User: I have a nanobody designed against an archease domain-containing protein from Euryarchaeota. How does it sit on the target?

Target sequence: MSFEERDHTADILMHIRADGPAGLFADAGHALMKIMYKGTAKPLQEITITAAGPTLDHLLHVFLSDLLFESEVRNLVFCEFEFIFGEGEVTAILRGEPFNPSVHGGGAEVKGISWHGLFIKSEQDGLTCDILFDV

Starting nanobody: DVQLVESGGGLVQAGGSLRLSCAASGFTFSKKAMYWGRQAPGKGREWVSGILSSGAHTAYASSVKGRFTISRDNAKNTLYLQMNNLKPEDTALYYCAKDYPPPEYNLDYWGQGTQVTVSS

This is the structural model for those sequences.
């Protein structure tokens, strides 16, 4: 055998497919929350974040990185996402609730979102993207 | 089944006003952010404005901010663009979209457009 990766921490590759950019970003946001937390959350609080970048790929990476940061800093688990896209930016409306260890605990620590292989592809039925989460 | 039908375009003198409408069907309009874009002859597409599904947040291109107002009526499945103080450079085909940036490969994200021509 050449090499084998141990089970201590393995990066997580998610394949996202959606009808359009808003759905792609929402599914990516849900994927990140699913890695970080267990259980479900209620949309009890709302915050707004804005990400800027020159391409849709860049916007997605910045959005996910900001989502990770805001979730950790605010101690919130997000469950709903809405988006408005503009000139080189996206505004995200995030809804969720305070982290509760009994409900949401037991997820993985996410260190960041990798740029590796992050390309949004146009397909006949919509958009696809592979996202590598560093855990 | 997605249909987006723009109307309200026409010929107007510089400094004038027009109100565009976009009638939407084939999807849940009240759950989608909606957008206006435009394309002048021989130019690429330009994002003009966007509005959240609830109407609570709006965004505008810098070239139209302060002159154009996007709005929606979710009960009527209709998107609007009020255009004031029109300039010759606003001359374009105006279209609505249910997502943005609209995918280049998928025309059902776009209406057919309504022509706005601003004379000097």
């Amino acid at each position: 055998m050449s090499f084998e990766e141990r089970d201590h921490t393995a990066d997580i590759l998610m394949h996202i497919r959606a009808d359009g950019p808003a759905g792609l970003f929402a599914d990516a946001g849900h994927a990140l929350m699913k890695i970080m937390y267990k259980g479900t959350a209620k949309p009890l609080q709302e915050i707004t974040i804005t990400a800027a970048g020159p391409t849709l790929d860049h916007l997605l990476h910045v959005f996910l990185s900001d989502l990770l940061f805001e979730s950790e800093v605010r101690n919130l688990v997000f469950c709903e996402f809405e988006f408005i896209f503009g000139e080189g930016e996206v505004t995200a409306i995030l809804r969720g609730e305070p982290f509760n260890p009994s409900v949401h605990g037991g997820g993985a620590e996410v260190k960041g979102i990798s740029w590796h292989g992050l390309f949004i592809k146009s397909e006949q039925d919509g958009l696809t993207c592979d996202i590598l989460f560093d855990v | 089944d997605v249909q987006l039908v723009e109307s309200g375009g026409g010929l107007v003198q510089a400094g004038g006003s027009l109100r565009l409408s976009c009638a939407a069907s084939g999807f849940t309009f009240s759950k989608k952010a909606m957008y206006w874009g435009r394309q002048a002859p021989g130019k690429g597409r330009e994002w003009v404005s966007g509005i959240l599904s609830s109407g609570a947040h709006t965004a505008y291109a810098s070239s139209v901010k302060g002159r154009f107002t996007i709005s929606r009526d979710n009960a009527k499945n209709t998107l609007y663009l009020q255009m004031n103080n029109l300039k010759p450079e606003d001359t374009a085909l105006y279209y609505c979209a249910k997502d943005y940036p609209p995918p280049e490969y998928n025309l059902d994200y776009w209406g057919q457009g309504t022509q706005v021509t601003v004379s000097s």

Advisor: It covers a strand region and the start of a nearby helix. With each chain numbered sequentially, not by an antibody scheme, Y35 in CDR1 meets target F85, and framework W47 lies against target G86 and E87. In CDR2, L52 rests on target I84 and I93, H57 also touches I93, and S53 hydrogen-bonds to target E82. In CDR3, D99 and P101 sit at target G20 to A22, while Y105 reaches target S122 and L127.

All structures and outcomes here are predictions, with no measured affinities behind them.

User: What does the first trial, Y35->T in CDR1, do?

Advisor: It is predicted to be harmful. Y35 lies against target F85 and hydrogen-bonds to its backbone, whereas threonine keeps no lasting contact. Binder W47 takes over both interactions, but that apparently does not make up for the aromatic ring. Y35 stays.

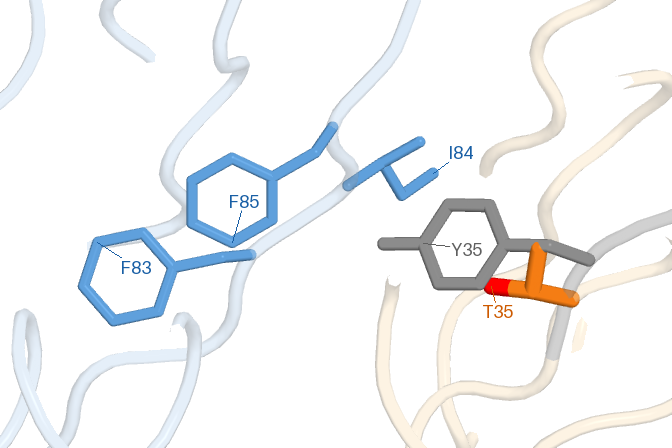
Y35->T beside target F83, I84 and F85, with the old side chain gray, the new one orange and target residues blue. The close-ups each come from a single predicted structure, whose polar contacts are dashed; the text goes by what most predictions agree on, which may be fewer bonds.

User: And Y100->S in CDR3?

Advisor: The calculation disfavors it. Y100 only grazes target P21 and F85, but serine loses even that, and binder D99 comes off P21. The ring may help fill the space between helix and strand, and it is kept.

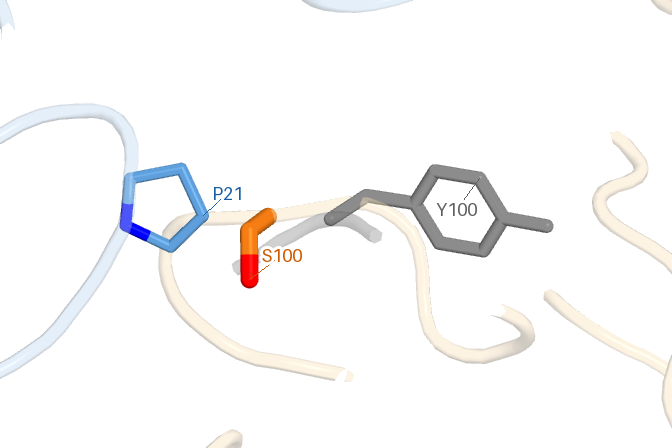
Y100->S with target P21.

User: How does L52->T in CDR2 fare?

Advisor: It is predicted to be helpful and gives the best design so far. Threonine keeps leucine's contacts with target I84 and I93 and adds target E82. Having both a methyl and a hydroxyl, it plausibly suits this border between nonpolar and charged surface.

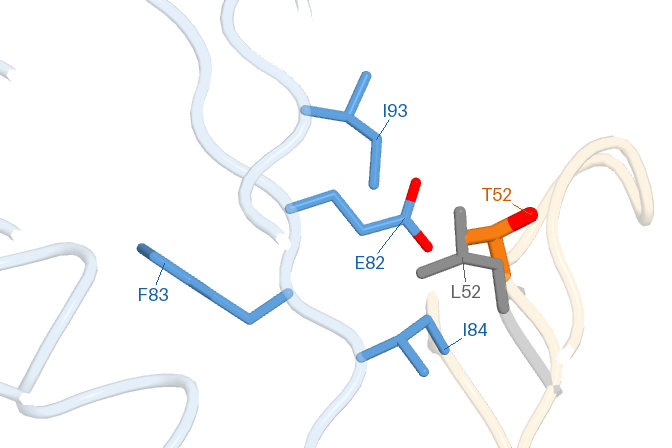
L52->T among target E82, F83, I84 and I93.

User: What about D108->F in CDR3?

Advisor: This edit is disfavored by the calculation. D108 has no stable partner on the target, while phenylalanine settles against target P21. The contacts do not explain why that comes out worse. D108 is retained.

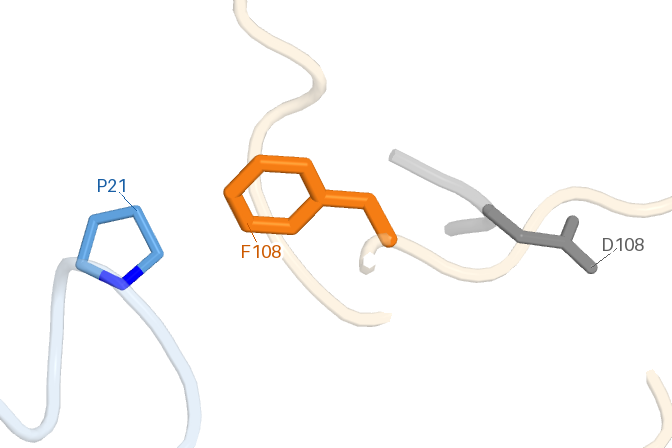
D108->F near target P21, with the old binder laid onto the new pose.

User: What happens with Y100->K?

Advisor: It is predicted to be very harmful. In the best design so far, Y100 rests on target F85; lysine merely brushes F85 and P21. Binder K32 gains a salt bridge to target D19, but the backbone of binder S53 loses its hydrogen bond to target E82. A flexible, charged chain seems a poor replacement for a ring on this nonpolar patch.

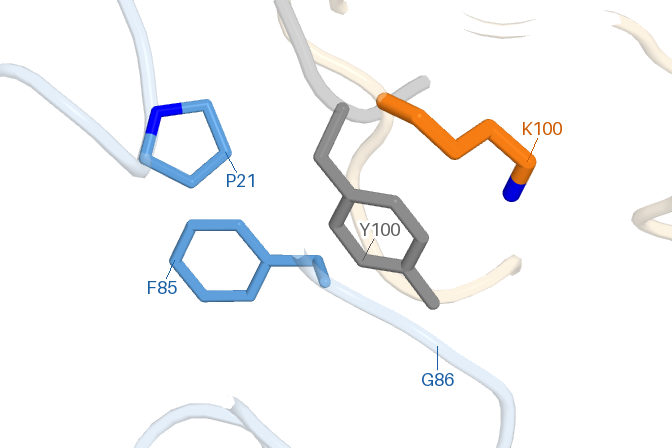
Y100->K beside target P21, F85 and G86.

User: And its neighbor, D99->R?

Advisor: The calculation strongly disfavors it. D99 lightly touches target G20 and P21, whereas arginine lies on target D19 and hydrogen-bonds to its backbone. A helix begins at P21, and the exposed backbone NH groups at helix starts generally welcome negative charge, so the reversal may be what costs.

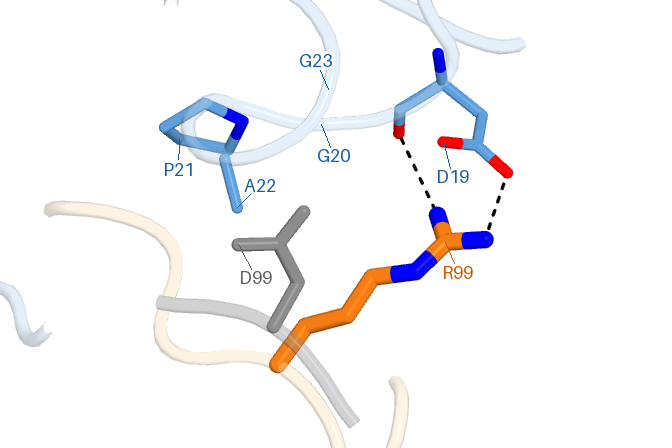
D99->R along target D19 to G23.

User: How does S53->N in CDR2 turn out?

Advisor: It is predicted to be harmful. Serine hydrogen-bonds to target E82 through both backbone and side chain, and asparagine loses the backbone bond. The longer side chain may hold the loop off the strand. New contacts, from binder K32 to target D19 and binder A59 to target I84, do not rescue it.

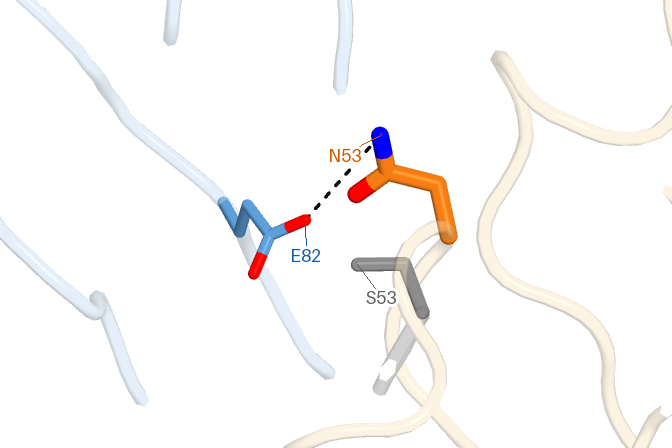
S53->N with target E82.

User: What does D99->Y give?

Advisor: It is disfavored by the calculation. Where aspartate only skims target G20 and P21, tyrosine covers D19 through P21 and hydrogen-bonds to D19's backbone and side chain. Binder K32 also pairs with D19. A small acidic group may matter more here than extra contact, and D99 stays.

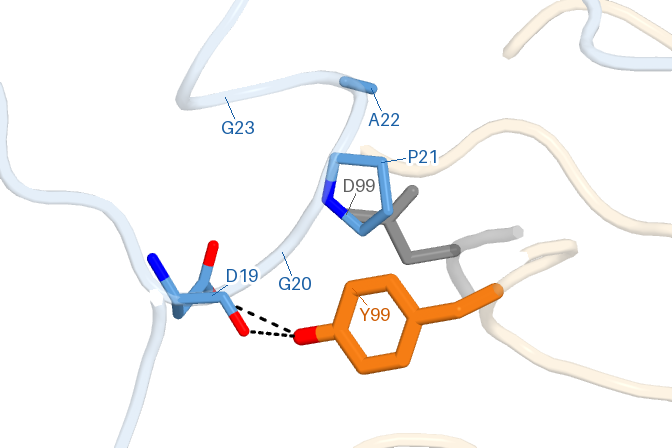
D99->Y along target D19 to G23.

User: And Y109->R, at the end of CDR3?

Advisor: It is predicted to be harmless, with no real gain either. Tyrosine hydrogen-bonds to the backbone of target D19, and arginine makes no persistent contact, so that bond looks dispensable. The edit is not carried forward.

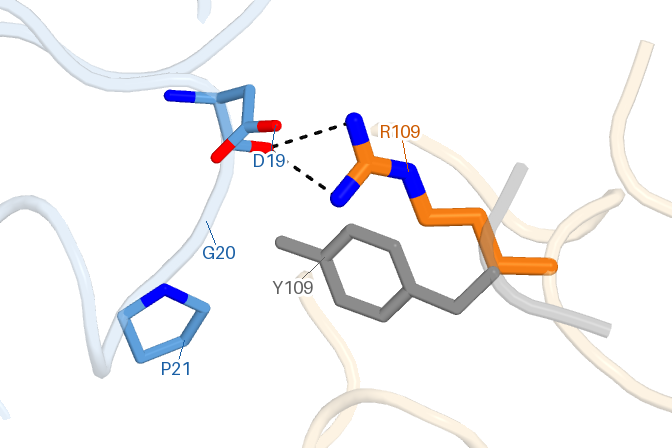
Y109->R near target D19, G20 and P21.

User: What about H57->K in CDR2?

Advisor: This one is predicted to be very harmful. Both side chains lean on target I93, so the contacts alone give no explanation. One possibility is the cost of holding a full charge beside a nonpolar residue.

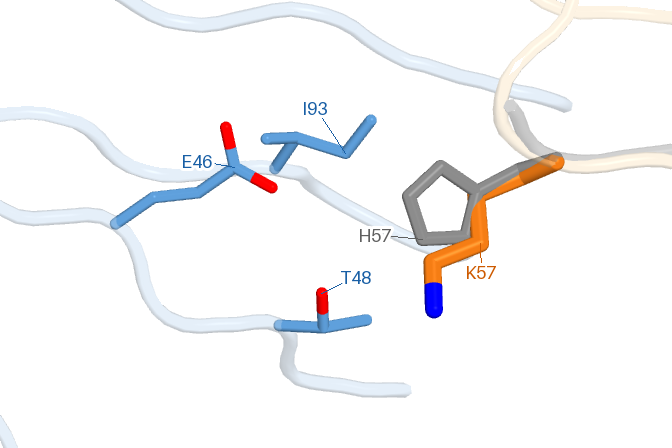
H57->K with target E46, T48 and I93.

User: How does A33->R in CDR1 do?

Advisor: The calculation strongly disfavors it. Alanine sits just within reach of target E82 and F83; with arginine, the nanobody cannot be placed reliably on the target. There is probably too little room for a long side chain against the strand.

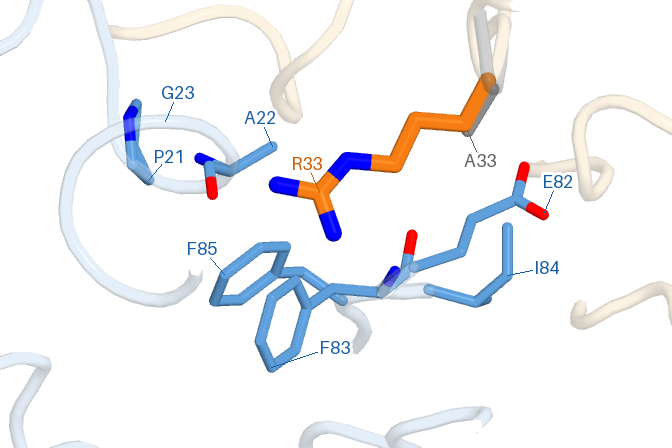
A33->R laid onto the earlier design's pose, near target P21 to G23 and E82 to F85.

User: And H57->I?

Advisor: It is predicted to be helpful, and joins T52 in the best design so far. Isoleucine keeps histidine's contact with target I93, and binder Y100 gains a hydrogen bond to the backbone of target G86. Isoleucine above histidine, with lysine far below, suggests that this site prefers a nonpolar partner.

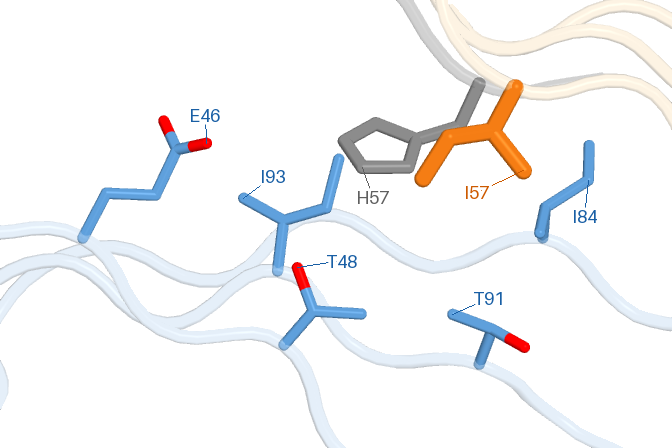
H57->I among target E46, T48, I84, T91 and I93.

User: What if a trial combines K32->T in CDR1 with T52->S and A56->S in CDR2?

Advisor: The set is disfavored by the calculation and dropped. Binder position 32 has no regular contact either way. S52 keeps target I84 but loses E82, and S56 faintly touches target E82 and I93, which alanine does not. Binder I57 gains target I84 and T91, while binder Y35, S62 and D99 each give up an interaction. No single edit can be blamed.

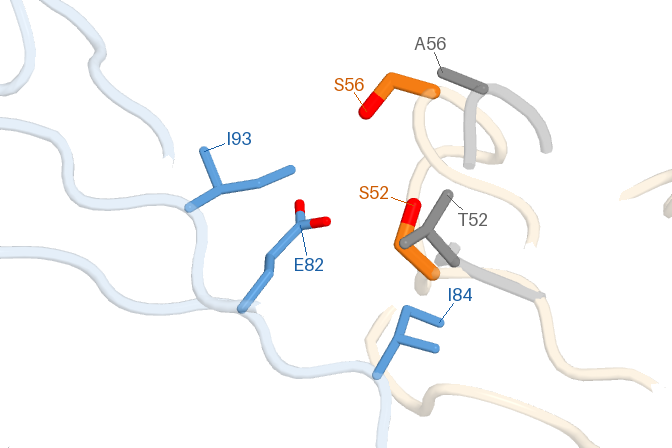
T52->S and A56->S beside target E82, I84 and I93.

User: And T52->L together with P101->L and D108->F in CDR3?

Advisor: The combination is favored by the calculation and becomes the best design so far. L52 keeps threonine's contacts with target E82 and I84 and adds I93, which binder I57 now leaves. Neither L101 nor F108 holds a target contact, but replacing D108 removes a negative charge near target D125. Binder N106 gains a backbone hydrogen bond to target S122 and binder L107 meets target P21, though Y100 loses its bond to target G86.

CDR3 may be settling differently, but the credit cannot be divided. Leucine at 52 and phenylalanine at 108 each fare worse in the earlier single comparisons, so context appears to matter.

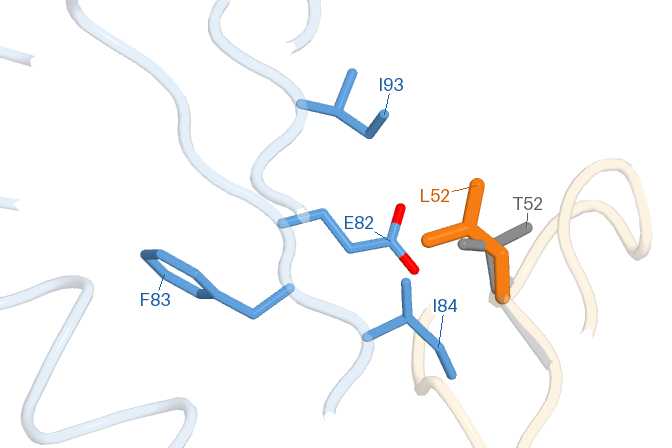
T52->L among target E82, F83, I84 and I93.

User: What does Y100->H do in this design?

Advisor: It is predicted to be very harmful. Y100 now nestles against target P21, L56 and F85. Histidine keeps F85 and touches target G86, but leaves P21 and L56, and binder S53 and S62 lose their backbone hydrogen bonds to the target. The smaller, more polar ring seems unable to span this hydrophobic patch.

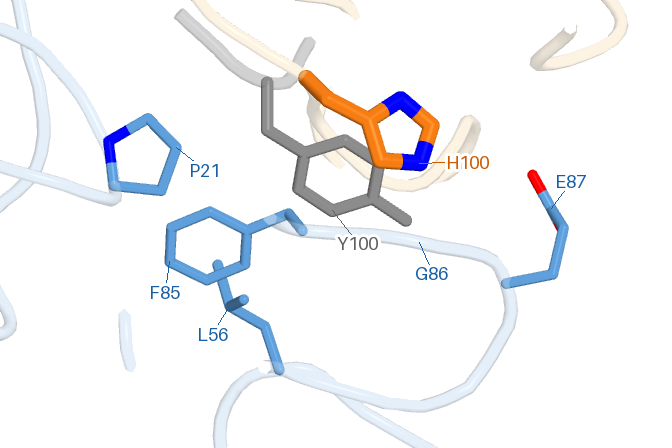
Y100->H with target P21, L56, F85, G86 and E87.

User: How about D99->N?

Advisor: The calculation strongly disfavors it. Here D99 fits against target G20 and A22 and hydrogen-bonds to the A22 backbone. Asparagine touches only target P21, and binder Y100 slips off target P21 and L56. Since the two side chains are nearly the same size, this points to the negative charge at the helix start, consistent with the arginine and tyrosine trials.

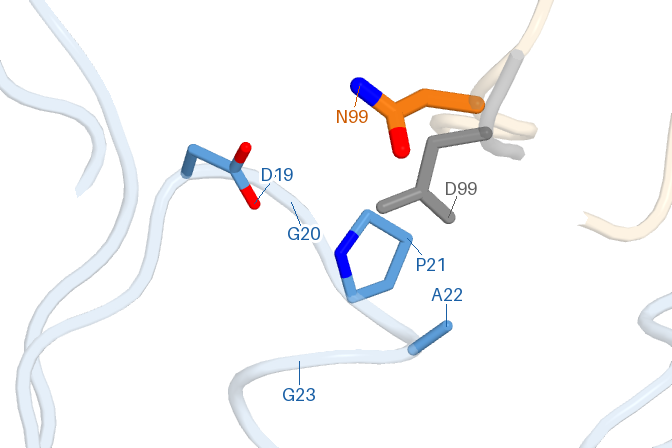
D99->N along target D19 to G23.

User: What comes of A33->I, Y100->N and N106->D together?

Advisor: They are predicted to be very harmful. Beforehand, A33 grazes target E82 to I84, Y100 fills the hydrophobic patch, and N106's backbone bonds to target S122. Afterward, no trustworthy arrangement emerges. Crowding at 33 and losing the ring at 100 would both fit earlier trials, but neither is isolated here.

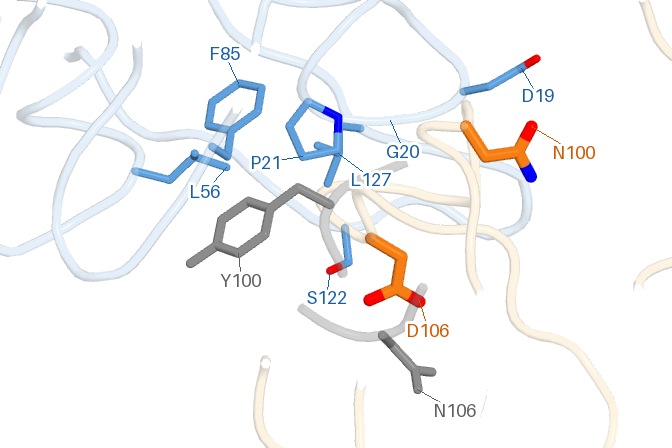
Y100->N and N106->D laid onto the earlier design's pose, with target residues including P21, L56, F85 and S122.

User: And Y100->K on the best design so far?

Advisor: Again it is strongly disfavored by the calculation. Lysine lies along target F85 and G86, abandoning tyrosine's contacts with P21 and L56. Binder D99 loses its hydrogen bond to target A22, and binder S53 its backbone bond to target E82. The tyrosine may therefore help seat both sides of the interface.

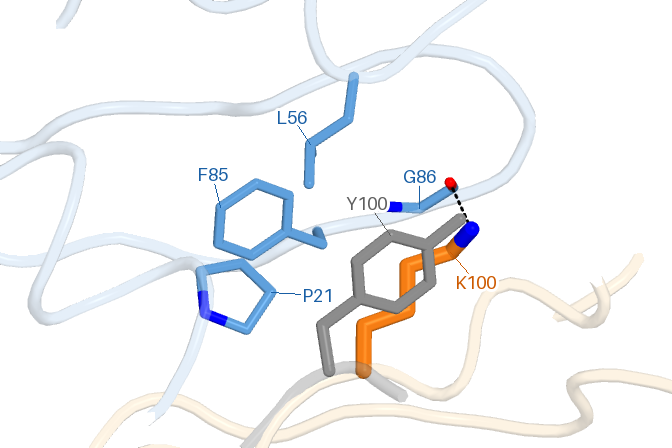
Y100->K with target P21, L56, F85 and G86.

User: Which design is best overall?

Advisor: The one carrying H57->I, P101->L and D108->F, with position 52 back at leucine. The calculation strongly favors it over the start, and its interface is predicted with confidence.

Final nanobody: DVQLVESGGGLVQAGGSLRLSCAASGFTFSKKAMYWGRQAPGKGREWVSGILSSGAITAYASSVKGRFTISRDNAKNTLYLQMNNLKPEDTALYYCAKDYLPPEYNLFYWGQGTQVTVSS

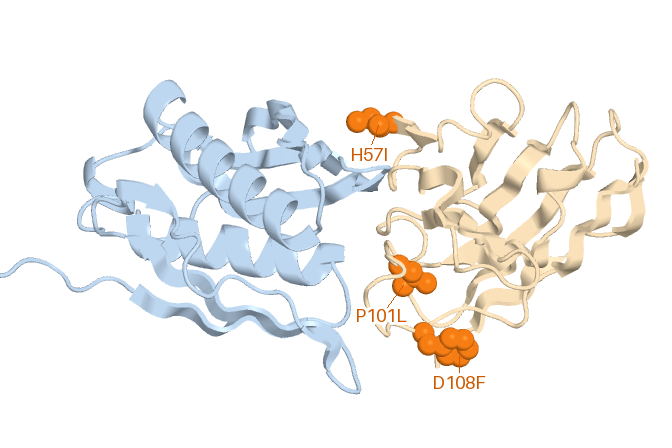
The whole final complex, with the target pale blue, the binder pale orange and side chains that differ from the start as orange spheres.

User: So what does this target want from a binder?

Advisor: The predictions favor a binder that bridges the strand around target F85 and the helix starting at target P21. That calls for tyrosines at binder 35 and 100, and aspartate at 99 facing the helix backbone. Binder W47 covers target F85 to E87, while binder Y105 and L107 extend the nonpolar contact to target L127, though no trial edits these three.

In the binder's CDR2, the predictions favor serine at 53 to hydrogen-bond with target E82, nonpolar isoleucine at 57, and leucine or threonine at 52, depending on context. They disfavor bulk at binder 33, positive charge at 57, 99 or 100, smaller polar replacements for Y35 or Y100, and giving up the acid at 99, even in exchange for more contact.